Designing a minibinder against a Stage 0 sporulation protein A homolog

The target is a Stage 0 sporulation protein A homolog from Eubacteriales, possibly just one domain of it. The binder is a helical miniprotein of 72 residues.

Target sequence: MKIFICEDNEGQRFNLEQVIVSVLEKEDIKGNIELSSDSSKPIIDYISNNRCKGVYFLDIHIGEDMNGIELAEQINQIDKDAIIIMITSNKDMSHLVFKYHIGAIDYIVKENFEEVKKRVKECIICANNKLKDKSKDEYFFIERLDSVDKIKYEDILYFETCKKRFIGLNTVDSYIEFNGTLKDLEKKLDDRFIRCHKSYIVNKNKISNIDKKQRIITMEGGSKCYVSLLLLKKTVESILS

Starting binder sequence: SLRTEEEDREALRLFRENAEIMREQGVEVEVPEEPGDDDEVVRILQNFLWYLEDPEVTREFIRLMRRVHRIQ

Here is the predicted structure of the unmutated complex.
């Protein structure tokens, strides 16, 4: 978990840093404060140059006007998975609640520090759970009786039938066998994968070439998968979409 | 506790001087007669740091917090 703070009050910014570090430690949550700033520019510069899924604690007032709203909007344009928490005064809260659609997970009123501490803790726990759910979109899991394999979808080239009731998983650098059928597997996979043959499910993002005449897909690294006649049109359409 | 008598004296001075200012602004703060353990001192410092607006006073409180935590 990468955490960002934007608050121009030095005492409040320092205090938020201490609260967040304490929560991460006490809740055993893996994370750090990547940037803590009195202005928006360092945060925008960082996320523009570094792909991340950040958790952002923002005051509506950073410097003169309501620049925290503008900052939240800019963050949402750059970090599509941003988790935003607004921490602001009662005065500014009346403007936020009914006027602006930032998509923040919470809008915390500053006037009671004990309430701020409680709500920051709840927000970090909530953000951690949201980030765990997104991890299911990045990893394929193979659960066995005494072990679990965790494989990045990014590394998966294709799945094939190899033995009766066994699937062979082909990655960029390895081969893994597990119990299952391509029929059942197809139901669990998202649209990154396409069933192109009774014997193959391929990662669309790892296709180097499709030969329509021979009905052969060439994967990154040179591996070849067949495409059935019945699935050829659907497979080509899916690759181009 | 690894706090010194000098640090405790400085903490109490800061608490007393700034407590009056904050009460005039409508913010109630606790000022102990003697410093407690490190956790109590930190809690009091955090309450001040949240409501203080004067930058120079805020920096005095931050320096004190860092010495209590033994951080730089």

The site spans two stretches of the target, N9 to Q18 and K110 to K117, where the aromatic F14 and F113 lie among polar and charged neighbours. From the starting binder's second helix, W50 reaches between these stretches, Q46 and Y51 touch target F113, and L49 touches target F14. From its third helix, I62, M65 and R66 gather around F14, while R59 forms a salt bridge with target E10.

All structures and effects on binding here are computed rather than measured, and rest on a prediction model's judgement of the interface. Each mutant is made from, and compared with, the best design so far, called the parent.

The first mutant combines L2P in the binder's opening loop, N18L in helix 1 and Y51F in helix 2. Of the old residues, only Y51 steadily touches the target, lying against F113 and hydrogen bonding to its backbone. The mutant is thought to be better able to bind, and becomes the parent. Lacking the hydroxyl, F51 only grazes target K110 and E111. Elsewhere, binder R43 gains contact with target E114 and binder H69 with target F14 and Q18, while binder Q46 stops packing against target N15. No single substitution can be given the credit.

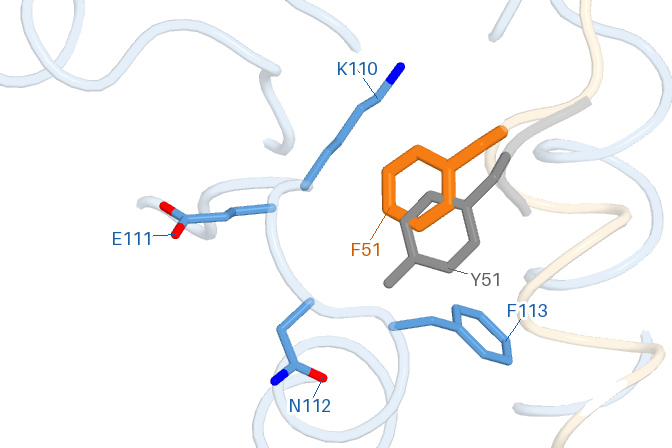
Y51F is shown near target K110, E111, N112 and F113, with the old side chain gray, the new one orange and target residues blue. Here and below, any dashes link polar atoms that lie close in one sampled model; a bond that most other predictions lack is treated as absent in the text.

I62V shortens a helix 3 residue that rests against target E10 and F14. Predicted binding strength is higher than for the parent, so the substitution is kept. Valine touches the same residues with one carbon fewer. It may fit more comfortably, though the contacts alone do not explain the gain.

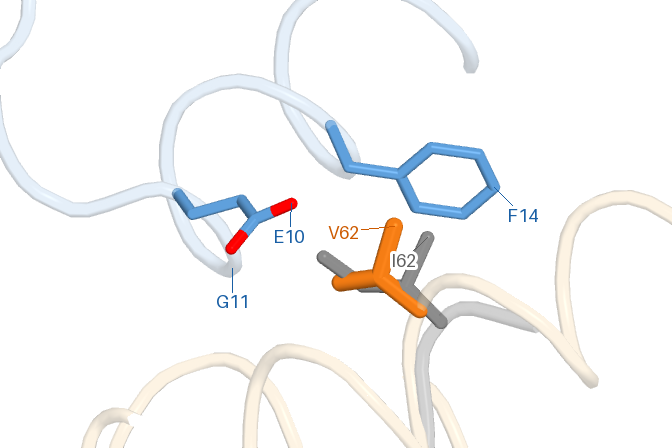
I62V is shown beside target E10, G11 and F14.

L45F enlarges a helix 2 residue that has no lasting contact with the target. After this substitution, the binder is expected to bind more loosely, and the parent stays. F45 makes no lasting contact either, but the parent's hydrogen bond from binder N47 to target E114 disappears. The ring may act indirectly, by disturbing how the helix sits.

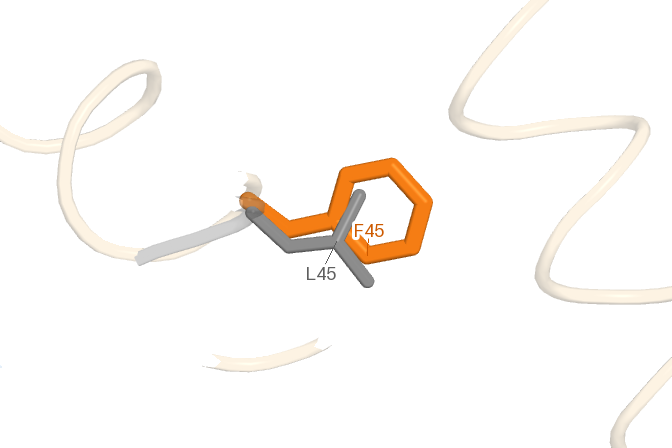
L45F is shown, with no target residue near enough to draw.

N47I in helix 2 replaces that hydrogen bond partner of target E114, and R59K in helix 3 replaces an arginine that now only brushes target E10. The mutant is predicted to be far less able to bind, and is dropped. It cannot be placed confidently on the target, so its contacts are unknown. Isoleucine's side chain cannot hydrogen bond, which may matter, but the two substitutions are not separated here.

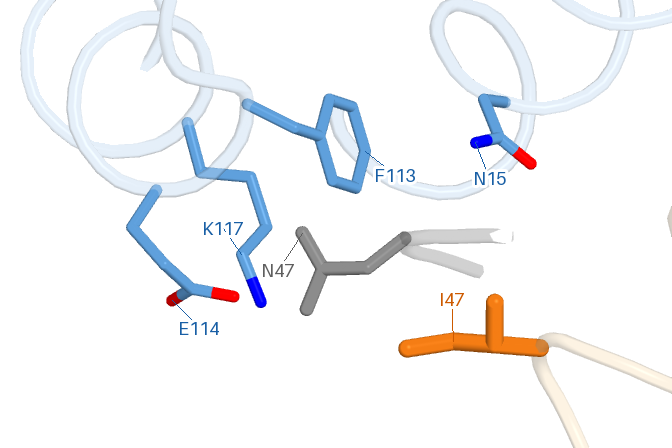
N47I is laid onto the parent's pose, near target N15, F113, E114 and K117.

E24R reverses a charge in helix 1, at a position without steady target contact, while V62I restores isoleucine where valine meets target E10 and F14. Modelled binding strength is lower than for the parent, which is retained. I62 touches the same residues, and binder Q46 gains a hydrogen bond to target K117. The result agrees with the earlier preference for valine, although E24R may contribute.

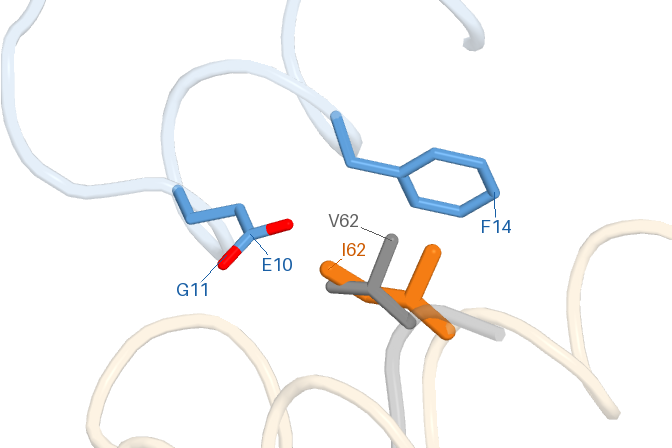
V62I is shown beside target E10, G11 and F14.

M65V and H69T alter helix 3, where both old residues lie against target F14 and H69 also meets target Q18. After these substitutions, the binder is expected to bind far more loosely, and neither is kept. No reliable pose emerges. Valine and threonine are short and branch close to the backbone, so they may both fail to reach F14 and weaken the helix.

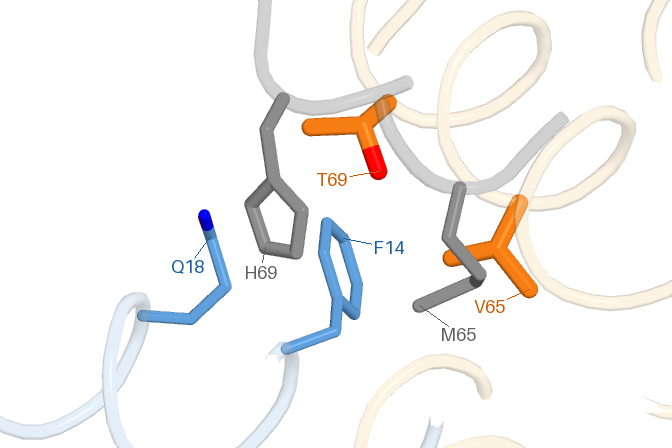
M65V and H69T are shown with target F14 and Q18.

Also in helix 3, R59K is paired with V62M. The arginine grazes target E10, and the valine sits against E10 and F14. This mutant is predicted to be less able to bind, so the parent stands. The new side chains keep those contacts, and binder Q46 gains a hydrogen bond to target K117. However, binder N47 loses its bond to target E114, and binder T58 its contact with target E10. The longer methionine may nudge the binder out of position, though lysine could share the responsibility.

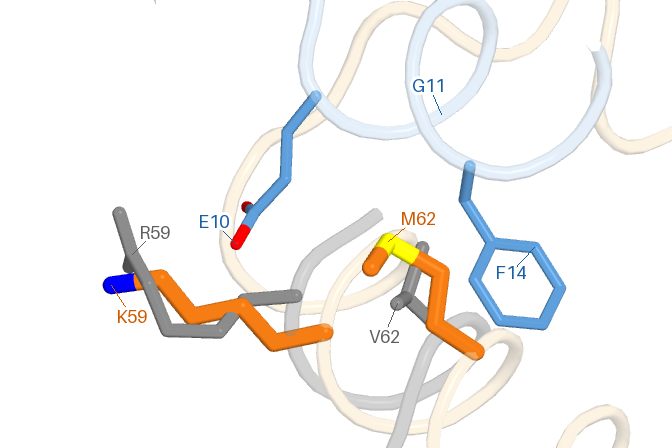
V62M and R59K are shown with target E10, G11 and F14.

W50E comes with L52T, in the loop after helix 2. W50 nestles among target Q12, N15, L16, K110, F113 and V116, with hydrogen bonds to Q12 and the backbone of K110, whereas L52 just brushes target N9. Computed binding strength is far below the parent's, and the mutant is discarded. E50 keeps the Q12 and F113 contacts and hydrogen bonds to N15, but loses L16, K110 and V116. T52 still brushes N9. Trading a large ring for a charge in a partly hydrophobic pocket is the likeliest cause, though it is not tested alone.

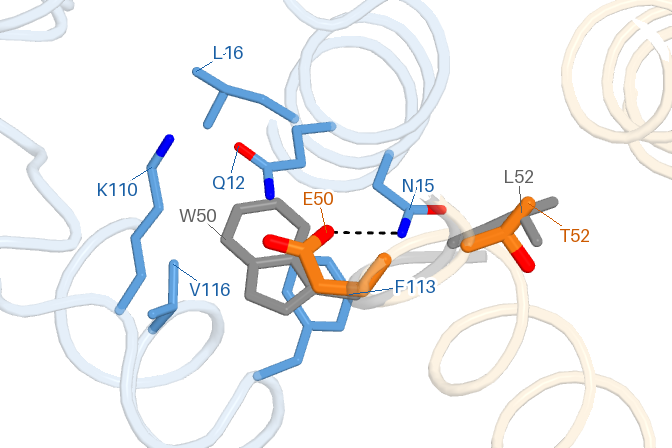
W50E and L52T are shown with target Q12, N15, L16, K110, F113 and V116.

L49Q puts an amide in helix 2, where leucine lies against target G11, F14 and N15. After L49Q, the binder is predicted to bind far more loosely, so leucine stays. There is no trustworthy pose to inspect. Since glutamine is similar in size but polar, this spot probably needs a hydrophobic side chain.

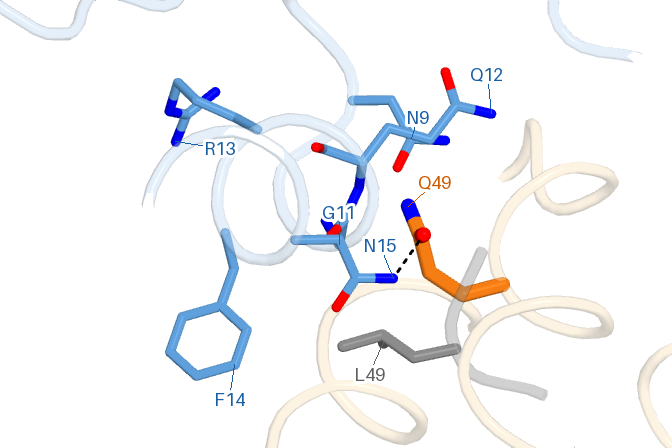
L49Q is shown among target residues including G11, Q12, F14 and N15.

H69Y changes the helix 3 residue touching target F14 and Q18, and Q72M changes the binder's terminal residue, which has no steady contact. The mutant is thought to be better able to bind, and both substitutions carry forward. Y69 keeps the same partners, M72 makes no steady contact, and binder Q46 gains a hydrogen bond to target K117. The larger ring may cover F14 and Q18 more fully, although its effect is not isolated.

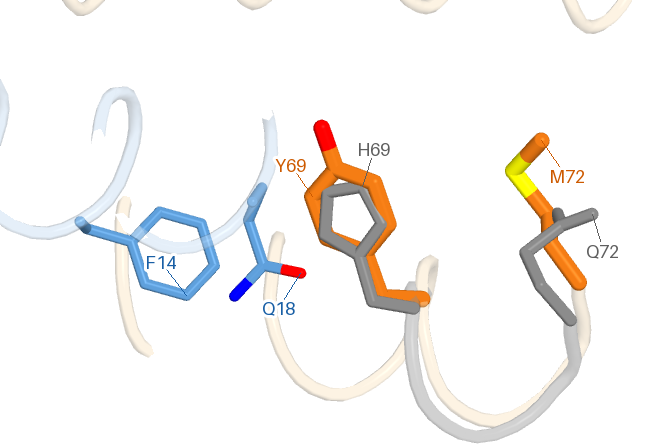
H69Y and Q72M are shown with target F14 and Q18.

T4S, at a loop position with no steady contact, is combined with V62I, where valine now touches only target F14. Predicted binding strength is about level with the parent, which stays. I62 adds target E10, binder R59 forms a salt bridge with E10, and binder L49 regains target F14. Extra contacts thus need not improve a prediction, and valine's advantage may depend on the surrounding sequence.

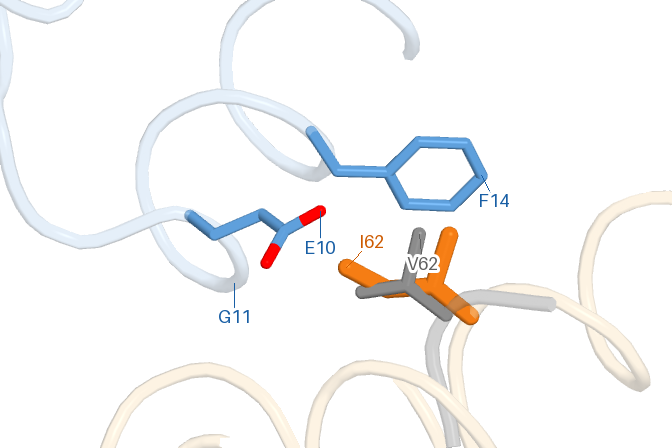
V62I is shown next to target E10, G11 and F14.

R43K and L49F both fall in helix 2, where R43 touches target E114 and L49 touches target G11 and N15. With these substitutions, the binder is expected to bind far more loosely, and the parent is kept. K43 still meets E114 and F49 adds target F14, but binder Q46 loses its backbone hydrogen bond with target N15. The bulky ring may prop the helix away from the surface, though R43K cannot be excluded.

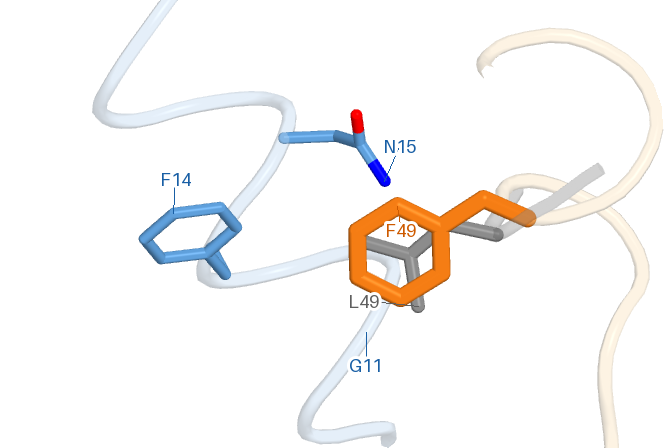
L49F is shown against target G11, F14 and N15.

R43K is next paired with L49R, again replacing the arginine at target E114 and the leucine at target G11 and N15. The mutant is predicted to be far less able to bind, and is set aside. Its placement on the target is uncertain. Arginine is long and charged, probably a poor match for the close approach to G11, but again two things change together.

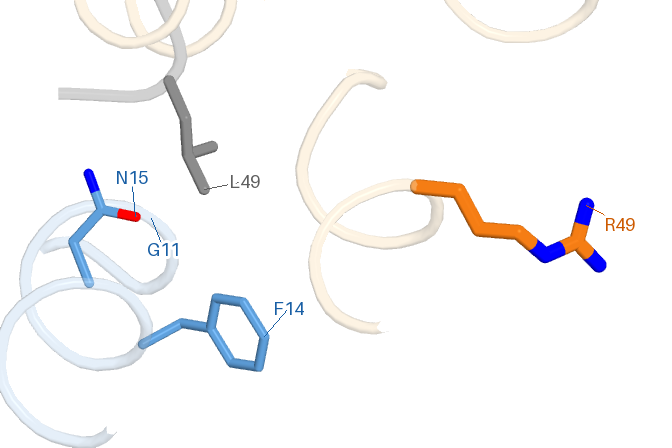
L49R is laid onto the parent's pose, beside target G11, F14 and N15.

Q46M and F51Y also alter helix 2. Q46 touches target F113, hydrogen bonds to K117 and has a backbone hydrogen bond with N15, while F51 rests on target E111. Modelled binding strength is higher than for the parent, and this mutant takes its place. M46 keeps the backbone bond and lies along target F14, N15 and Q18. Y51 meets target F113 and hydrogen bonds to the backbones of E111 and F113. Together these gains appear to outweigh binder R43 and N47 losing target E114, and binder L49 losing target N15. Restoring tyrosine is a reminder that Y51F need not have helped the first mutant.

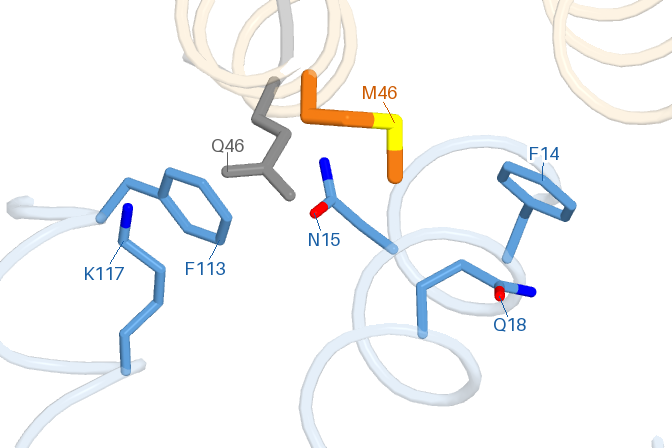
Q46M is shown with target F14, N15, Q18, F113 and K117.

L49Q and W50N replace the leucine on target G11 and the tryptophan bridging both stretches of the site. After these substitutions, the binder is expected to bind far more loosely, and neither is adopted. No dependable pose is found. The loss of hydrophobic surface is a plausible cause, consistent with the earlier polar replacements at both positions.

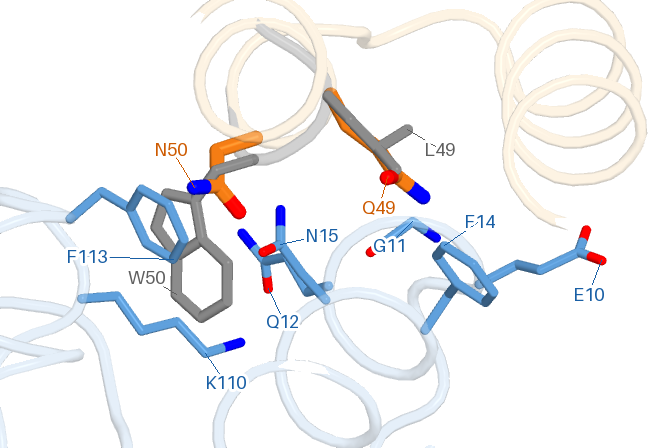
W50N and L49Q are laid onto the parent's pose, near target residues including G11, Q12, N15, K110 and F113.

L49F alone replaces the leucine resting on target G11. The mutant is thought to be far less able to bind, so the parent stays. F49 reaches target G11, F14 and N15, and binder R43 and M46 gain contacts too. Yet binder W50 loses target L16 and its hydrogen bonds to Q12 and K110. The ring is enough to cause the drop without R43K, perhaps because its bulk unseats the neighbouring tryptophan.

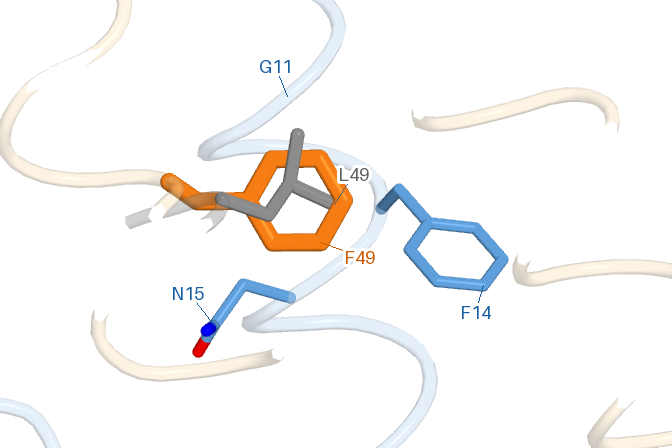
L49F is shown beside target G11, F14 and N15.

The best design overall is the parent established by Q46M and F51Y. It differs from the start by L2P, N18L, Q46M, I62V, H69Y and Q72M, with position 51 back at tyrosine. Its interface is modelled with confidence, and it is predicted to bind far better than the starting binder.

Final binder sequence: SPRTEEEDREALRLFRELAEIMREQGVEVEVPEEPGDDDEVVRILMNFLWYLEDPEVTREFVRLMRRVYRIM

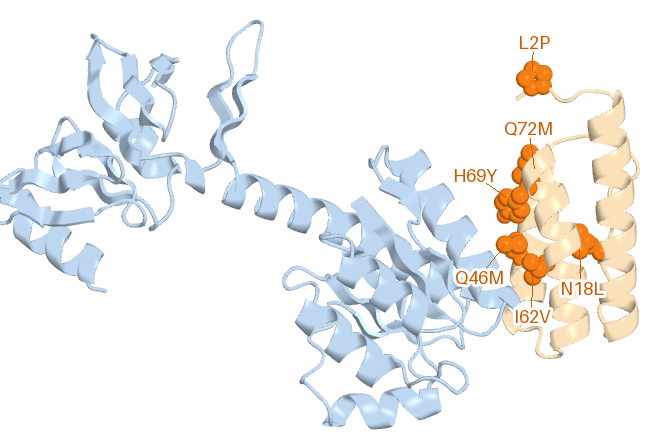
The whole final complex is shown with the target pale blue, the binder pale orange and side chains that differ from the start as orange spheres.

The predictions favor a binder whose second helix sets W50 between the target's two stretches, with L49 beside it on target G11. Position 49 seems to need a hydrophobic side chain of moderate size, since both glutamine and phenylalanine fare far worse. Methionine at 46 and tyrosine at 51 are favored as a pair, the first lying along target F14, N15 and Q18 and the second bonding to the target backbone at E111 and F113.

On the third helix, the predictions favor surrounding target F14 with a compact valine at 62, methionine at 65 and tyrosine at 69, though the evidence for the last two comes from paired substitutions. Binder R66, never varied, also touches F14 and forms a salt bridge with target E17. The changes to avoid are polar or charged residues at 49 and 50, phenylalanine at 45 or 49, short branched residues at 65 and 69 together, and N47I combined with R59K. Added contacts appear to be a poor trade when they disturb W50.